# An antibody Fv against an Hsp90 activator homologue domain from Promicromonospora

A single tryptophan, set in a loop beside a largely acidic helical surface, marks the binding site on this target, the Activator of Hsp90 ATPase homologue 1/2-like C-terminal domain-containing protein from Promicromonospora. Every structure and effect described here is computed, and none rests on a binding measurement.

Target sequence: MNAKDYDLQVERDIDGAAGNVFDAFLAVYDEPLPDWVLHSERDLRVGGVWDITFRPPGADAFQEHRVFTAIDRPHRLEYSAAIHEAGGRTYETAVVLLITEAGDRSQAQLTQSGFPDEQTRDEFAAAWPDVLDLIPARITQ

Starting Fv: VH: EVQLVESGGGLVQPGGSLRLSCAASGFTIIEYHLTWVRQAPGKGLEWVSVIRINGSTYYADSVKGRFTISRHNSKNTLFLQMNSLRAEDTAVYYCARSLLLRALDVWGQGTTVTVSS VL: DIQMTQSPSSLSASVGDRVTITCRASQSIKPFLNWYQQKPGKAPKLLIFAANRLYTGAPSRFSGSGSGTDFTLTISSLQPEDFATYYCQQTYDSTHWTFGQGTKLEIK

Predicted complex (target, then binder):
Amino acid sequence: MNAKDYDLQVERDIDGAAGNVFDAFLAVYDEPLPDWVLHSERDLRVGGVWDITFRPPGADAFQEHRVFTAIDRPHRLEYSAAIHEAGGRTYETAVVLLITEAGDRSQAQLTQSGFPDEQTRDEFAAAWPDVLDLIPARITQ
Amino acid sequence: EVQLVESGGGLVQPGGSLRLSCAASGFTIIEYHLTWVRQAPGKGLEWVSVIRINGSTYYADSVKGRFTISRHNSKNTLFLQMNSLRAEDTAVYYCARSLLLRALDVWGQGTTVTVSS
Amino acid sequence: DIQMTQSPSSLSASVGDRVTITCRASQSIKPFLNWYQQKPGKAPKLLIFAANRLYTGAPSRFSGSGSGTDFTLTISSLQPEDFATYYCQQTYDSTHWTFGQGTKLEIK
Repeated sequence: MNAKDYDLQVERDIDGAAGNVFDAFLAVYDEPLPDWVLHSERDLRVGGVWDITFRPPGADAFQEHRVFTAIDRPHRLEYSAAIHEAGGRTYETAVVLLITEAGDRSQAQLTQSGFPDEQTRDEFAAAWPDVLDLIPARITQ
Repeated sequence: EVQLVESGGGLVQPGGSLRLSCAASGFTIIEYHLTWVRQAPGKGLEWVSVIRINGSTYYADSVKGRFTISRHNSKNTLFLQMNSLRAEDTAVYYCARSLLLRALDVWGQGTTVTVSS
Repeated sequence: DIQMTQSPSSLSASVGDRVTITCRASQSIKPFLNWYQQKPGKAPKLLIFAANRLYTGAPSRFSGSGSGTDFTLTISSLQPEDFATYYCQQTYDSTHWTFGQGTKLEIK
């Protein structure tokens, strides 16, 4: 049996039209930065880069280097995400965000694949709902 | 400096009400889950309630229907409205924040609620 | 509800000893177990999260292990300031977070 890649899937119901949710997902680390985000900068185009430095409370900082691979506003966003841990471990993952409307609310479904171990996958799977729950505060009129 | 400060504890008769406050400084409360944990005299920690980042609320069965957690984002303050108080609600009440894997990384100093005839 | 059972309920040890405290969950909680230290009259402090990750600023003599249902907190060389009560907590259930009943550690 070969070593496994580990994958996650999360779903979240979010108040808002799909376009507003899509835009707010991209804006989740904009100014004012969350206090656990040290830096975020993106170039929103296929092949464009989204670089983020995270420092969660009580944990070591890590970096994500994301490259957009598909942009189909408001329903689909895809990017590769390379994670650079403070200890020097790096690994590459792929993210797919799907947004569907249900009445006056949206459902965000996010998958991320390619994790090197089960605990890393489980930790990301537990974190994504918290990140997605920040989206309503980023929706503007 | 990141800090949480509880207030509003005191002596109350059974069936009475109290409102606890928890003032946050050094961070923005909407970025975190906020929780109340209580500790009866000589006893262990008991989770009471959470308000999640998205505003949804959950309660321990022992307080459901009697307690209401809420927050006022512009005042950076968490509240616990406690109604129909019982002797078994006597405890030190802590507020705490959570983000990283729902671990409670910052706690207040606690405020004492005593429910006695 | 997921029940958390700590053992022992109390423990006496000497400075320099290696100490272990266990926590058992009534069902799998994966690695979503946290450890807290509480000294008399003080609020708890986070030591370990996600079973084995040391919270920044916690002393390196503390370590955690386990996944699923069985978890261990270890103090590699007990210090006088480690007199406290220790609590485990599961956060696997995103809506109901439960604590173990505590382990009181006394220094001989």

Heavy- and light-chain residues carry the prefixes H: and L:, and target residues carry none. Numbering is sequential along each chain rather than following an antibody scheme. Each mutant is compared with the parent, the best design so far.

At the start, the heavy-chain loops reach from Asp35 and Trp36 to Asp130 and Asp133. The light chain covers Gln119, Asp122, Glu123 and Gly58.

## The Asp35 loop and the acidic helix

The mutant combining H:Y32F, H:R102K and L:K30H ranks far worse. In CDR-H1, H:Phe32 still lies against Asp35 but lacks the hydroxyl that hydrogen-bonded to it. In CDR-L1, H is neutral or only weakly charged, and L:His30 trades a salt bridge with Asp122 for contact with Gln119. These losses may outweigh the new salt bridge from H:Lys102 to Asp130.

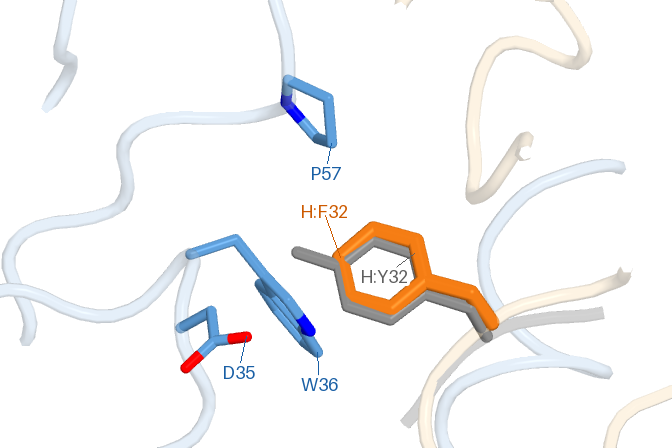
H:Y32F near Asp35, Trp36 and Pro57, with the old side chain gray, the new one orange and target residues blue. The close-ups each come from a single predicted structure, whose polar contacts are dashed; the discussion ignores those that don't recur across predictions.

With H:Y32Q, L:F32L and L:F49L, predicted binding is much weaker. H:Gln32 only grazes Asp35, and neighbouring H:Glu31 also leaves that loop. L:Leu32 keeps Ala126 but loses the contacts that the broader ring made with Asp122 and Glu123. Framework residue L:Leu49 newly reaches Pro57, apparently too little to compensate.

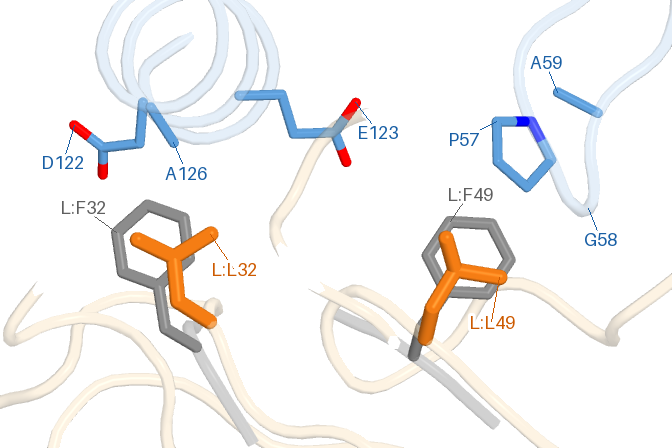
L:F32L and L:F49L, shown with Pro57, Gly58, Asp122, Glu123 and Ala126.

H:E31P, H:N54Q and L:L54Y together are expected to hurt badly. H:Glu31 sat unfavourably near the charge of Asp35, but it also touched Pro34 and hydrogen-bonded to the Asp35 backbone. Proline gives up both contacts and could restrict the loop. H:Gln54 still meets Asp133, and L:Tyr54 remains marginal at Gly58.

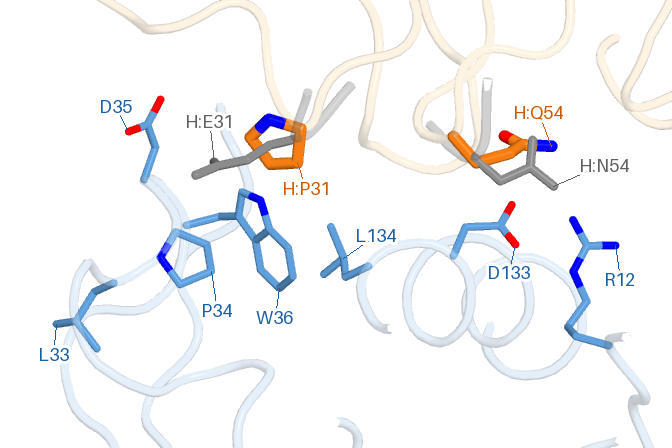
H:E31P and H:N54Q, shown with Pro34, Asp35, Trp36, Asp133 and Leu134.

## CDR-H3 and the Pro57–Gly58 loop

The mutant carrying H:T28D, H:R102S and H:A103G ranks better and becomes the parent. H:Arg102 only brushed Ala126 and Asp130, whereas the small serine rests against Pro57. H:Leu100 gains contact with Ala127 and a backbone hydrogen bond to Asp130, although H:Ile53 loosens its hold. Positions H:28 and H:103 make no lasting target contact. CDR-H3 may settle better with smaller side chains, but no single mutation can be credited.

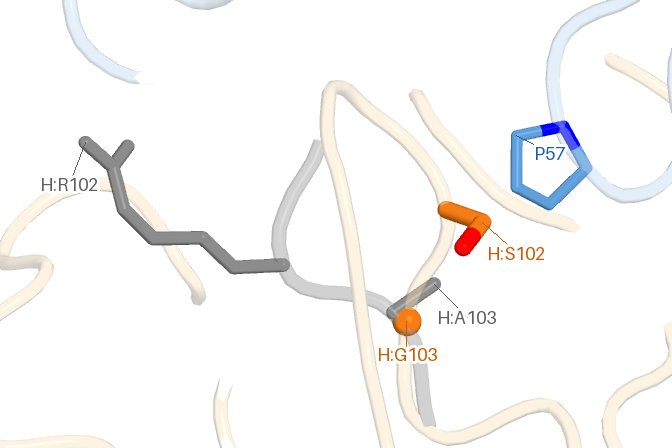
H:R102S and H:A103G near Pro57, with the old binder superposed on the new pose.

Predicted affinity decreases sharply with H:Y32M, H:L100R and L:Y55N. H:Arg100 keeps the backbone bond to Asp130 but abandons Trp36, Pro56 and Ala127, a nonpolar patch that probably suits a charged group poorly. H:Met32 loses the hydrogen bond to Asp35, and L:Asn55 scarcely reaches Gly58. The salt bridge from H:Arg52 to Asp130 also goes, while H:Arg97 gains one with Asp35.

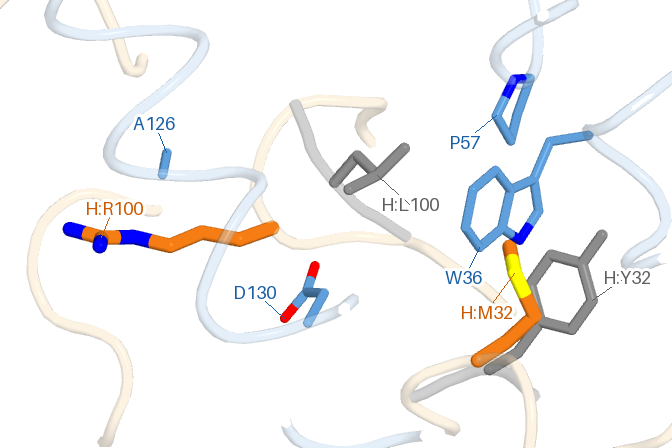
H:L100R and H:Y32M near Trp36, Pro57, Ala126 and Asp130, with the old binder superposed on the new pose.

H:G103D, L:Y55H and L:T91S leave the ranking essentially unchanged, and the parent stays. L:His55 covers Gly58 as tyrosine did, consistent with either flat ring fitting against a residue that has no side chain. The other two positions stay clear of the target. H:Ser102 gains a hydrogen bond to the Pro57 backbone, while L:Thr56 loses one to Gly58.

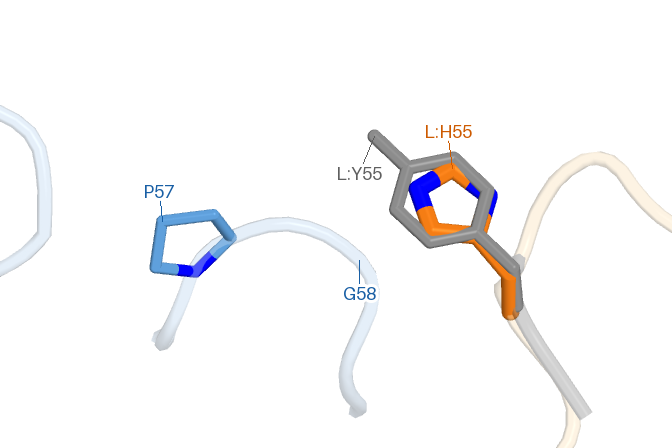
L:Y55H beside Pro57 and Gly58.

## The charged borders of the site

For L:K30D, L:F32Y and L:T56N, predicted binding is weaker. L:Asp30 loses the salt bridge to Asp122 and makes no stable contact, as might be expected of an acid facing an acid. L:Tyr32 retains only Ala126. L:Asn56 preserves the backbone-to-backbone bond with Gly58 but not the one from the threonine side chain.

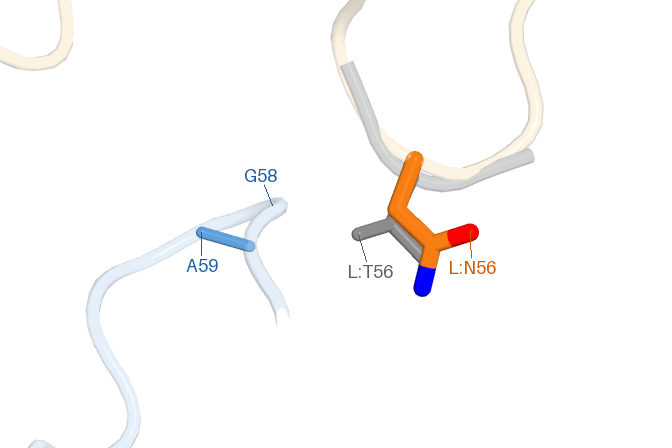
L:T56N beside Gly58 and Ala59.

The combination of H:H33Y, H:I53Y and L:K30R ranks far worse. Its binding mode cannot be modelled reliably, so the new contacts are unknown. In the parent, H:His33 hydrogen-bonds to Asp130 and H:Ile53 lies at the fringe of Asp130 and Asp133. Two tyrosines might crowd this stretch of helix.

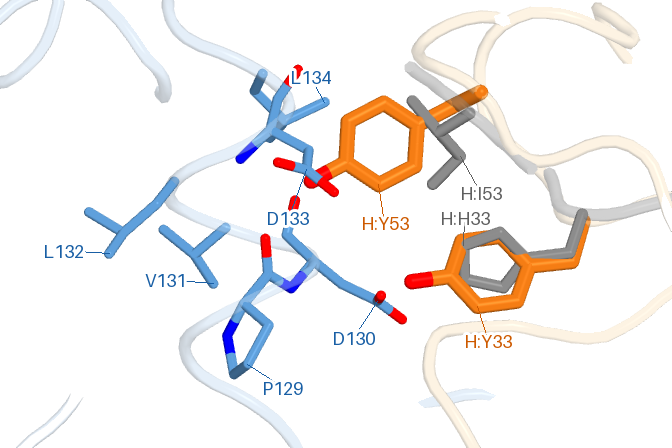
H:I53Y and H:H33Y near Asp130, Asp133 and Leu134, with the mutant superposed on the parent's pose.

H:E31R, L:K30R and L:Y55T are expected to hurt. H:Arg31 escapes the repulsion from Asp35 and bonds to the backbone of Pro32 and Leu33, but approaches Arg138. Likewise, L:Arg30 keeps the Asp122 salt bridge while nearing Arg121. These like charges may offset the gains, and L:Thr55 has little of the former ring's contact with Gly58.

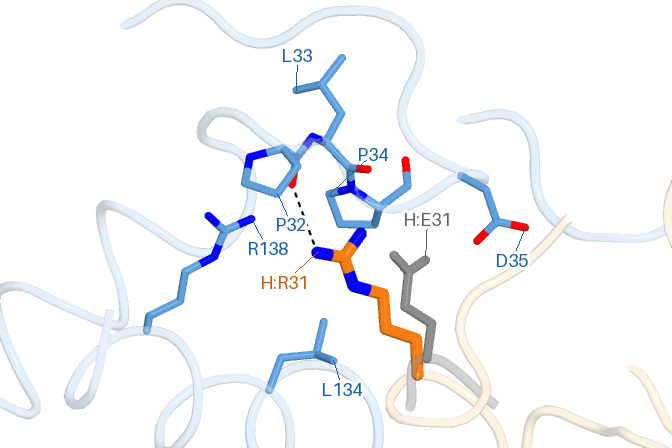
H:E31R among Pro32, Leu33, Pro34, Asp35, Leu134 and Arg138.

A large decrease in predicted affinity follows H:F27Y, L:K30R and L:R53Y. L:Arg30 pairs with both Glu118 and Asp122, though again close to Arg121. L:Tyr53 contacts and hydrogen-bonds to Glu123 but cannot replace the charge of the lost salt bridge, a plausible cost. H:Tyr27 stays peripheral to Asp35.

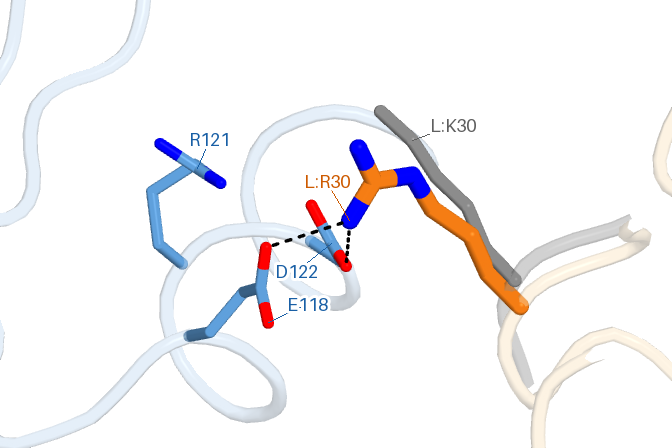
L:K30R with Glu118, Arg121 and Asp122.

## The surface around Trp36, Glu123 and Ala127

The mutant with H:Y32F, H:N54T and H:S102F ranks worse. The hydrogen bond to Asp35 is again missing, while H:Thr54 keeps the Asp133 contact. H:Phe102 spreads over Pro56 and Pro57, but H:Leu100 withdraws from Trp36 and Ala127, and H:Arg52 loses its salt bridge to Asp130. The added ring may gain surface at its neighbours' expense.

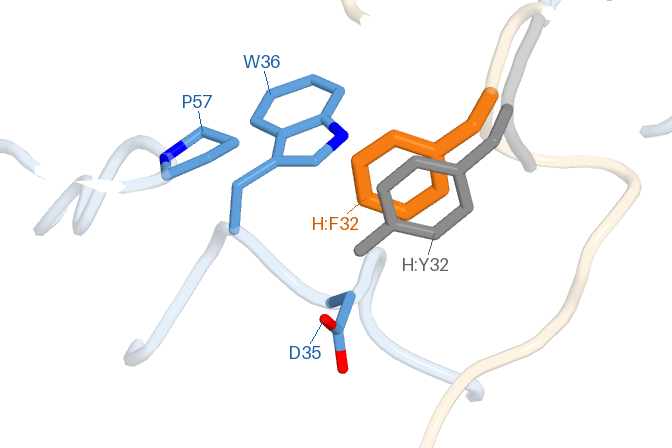
H:Y32F with Asp35, Trp36 and Pro57.

Predicted binding is also weaker with H:F27Y, L:F49S and L:R53K. L:Lys53 preserves the Glu123 salt bridge, and H:Tyr27 remains marginal. The more visible changes are that L:Ser49 no longer reaches Gly58 and that H:Leu100 again loses Trp36 and Ala127, even as H:Tyr32 gains Trp36 and Pro57.

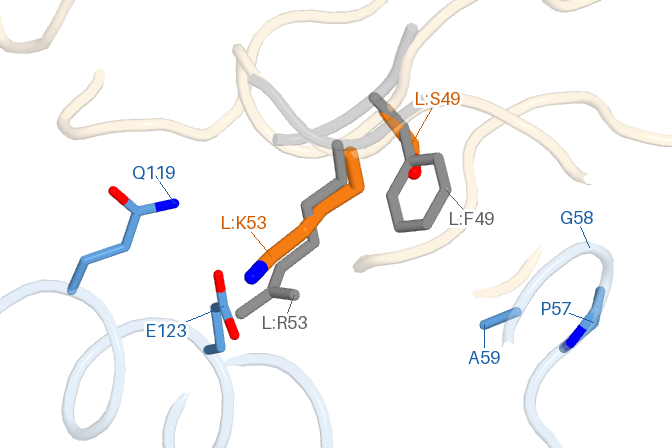
L:R53K and L:F49S, shown with Pro57, Gly58, Gln119 and Glu123.

Introducing H:Y32W, H:L101F and L:F49E decreases predicted affinity greatly. H:Trp32 keeps a hydrogen bond to Asp35 and adds Trp36 and Pro57, while H:Phe101 extends from Glu123 to Phe124 and Ala127. L:Glu49 loses Gly58 and brings a negative charge toward an acidic target. That may contribute, but the contacts do not explain so large a drop.

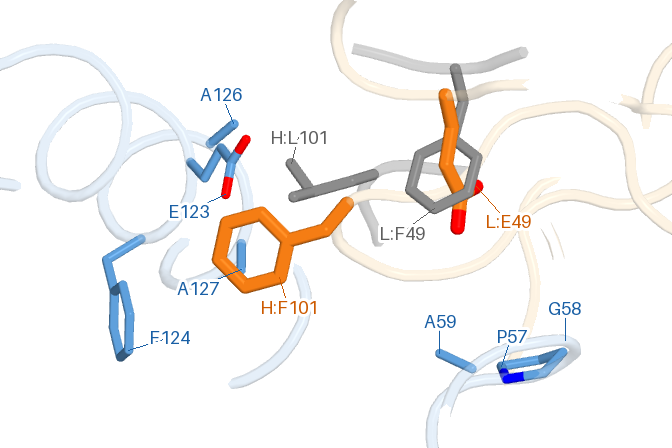
H:L101F and L:F49E, shown with Pro57, Gly58, Glu123, Phe124 and Ala127.

H:F27K, H:E31N and H:L101N yield a mutant that ranks worse. H:Lys27 touches Asp35 without forming a salt bridge. H:Asn31 removes the like-charge pairing and meets Pro34 and Leu134, but gives up the bond to the Asp35 backbone. H:Asn101 exchanges packing against Glu123 for a hydrogen bond to its backbone, and L:Phe49 slips off Gly58. No one change clearly accounts for the result.

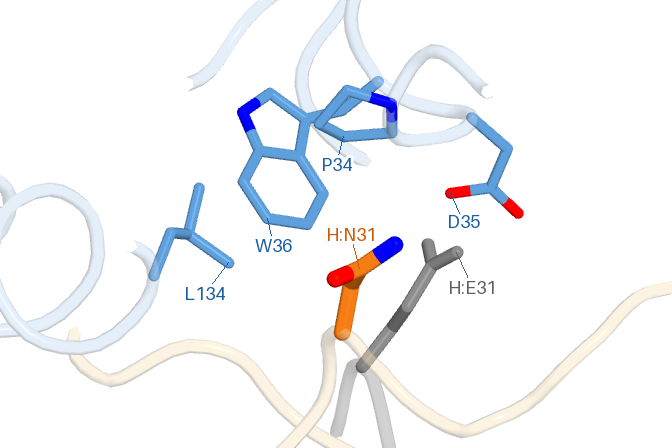
H:E31N with Pro34, Asp35, Trp36 and Leu134.

H:L99N, H:L101H and L:F32R are expected to hurt severely. The modelled placement is too uncertain to assign contacts. In the parent, H:Leu99 lies against Trp36, Pro57 and Asp130, H:Leu101 against Glu123, and L:Phe32 along Asp122, Glu123 and Ala126. Making all three polar plausibly removes too much hydrophobic surface.

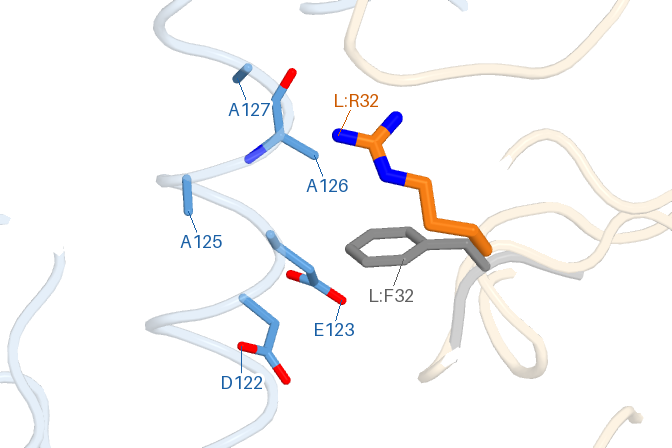
L:F32R near Asp122, Glu123 and Ala126, with the mutant superposed on the parent's pose.

With H:L100F, H:L101S and L:T95S, predicted affinity increases, and the mutations are kept. H:Phe100 retains the leucine's contacts, including the backbone bond to Asp130, and adds Pro57 and Val131. Its ring seems to fill the nonpolar patch more fully. H:Ser101 largely releases Glu123, and L:Ser95 stays off the target. H:Ser102 gains a hydrogen bond to the Pro57 backbone, and H:Ile53 regains Asp130 and Leu134. The phenylalanine is a likely contributor, but it is not tested alone.

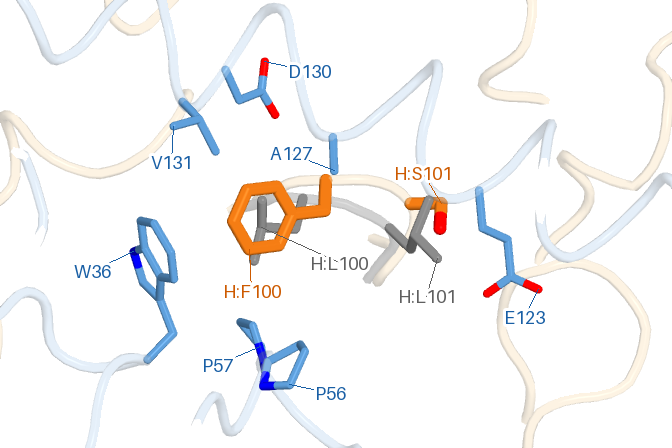
H:L100F and H:L101S, shown with Trp36, Pro56, Pro57, Glu123, Ala127, Asp130 and Val131.

## The interface as a whole

This last mutant is the best overall. It carries H:T28D, H:L100F, H:L101S, H:R102S, H:A103G and L:T95S, ranks far better than the starting Fv, and has a confidently predicted interface.

Final Fv: VH: EVQLVESGGGLVQPGGSLRLSCAASGFDIIEYHLTWVRQAPGKGLEWVSVIRINGSTYYADSVKGRFTISRHNSKNTLFLQMNSLRAEDTAVYYCARSLFSSGLDVWGQGTTVTVSS VL: DIQMTQSPSSLSASVGDRVTITCRASQSIKPFLNWYQQKPGKAPKLLIFAANRLYTGAPSRFSGSGSGTDFTLTISSLQPEDFATYYCQQTYDSSHWTFGQGTKLEIK

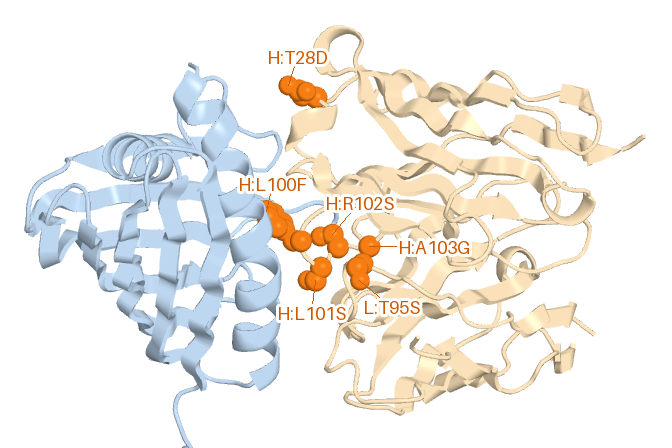
The final complex, with the target pale blue, the binder pale orange and side chains that differ from the start as orange spheres.

Because mutations always come in groups, preferences at single positions are inferences. The predictions favor a hydrophobic centre, with H:Leu99 against Trp36 and an aromatic H:Phe100 between Trp36, the two loop prolines, Ala127 and Val131, followed by small residues at H:101 and H:102. They also favor rings at L:49 and L:55 against Gly58, and L:Phe32 along the helix.

Around that centre, the favored design answers the target's acids with hydrogen bonds and positive charges: H:Tyr32 at Asp35, H:His33 and H:Arg52 at Asp130, L:Lys30 at Asp122 and L:Arg53 at Glu123. Every mutant that replaces H:Tyr32, H:Glu31 or L:Lys30 ranks worse. The predictions argue against polar side chains at H:99 and H:100, paired bulky rings at H:33 and H:53, acids at L:30 or L:49, and added arginines that approach Arg121 or Arg138.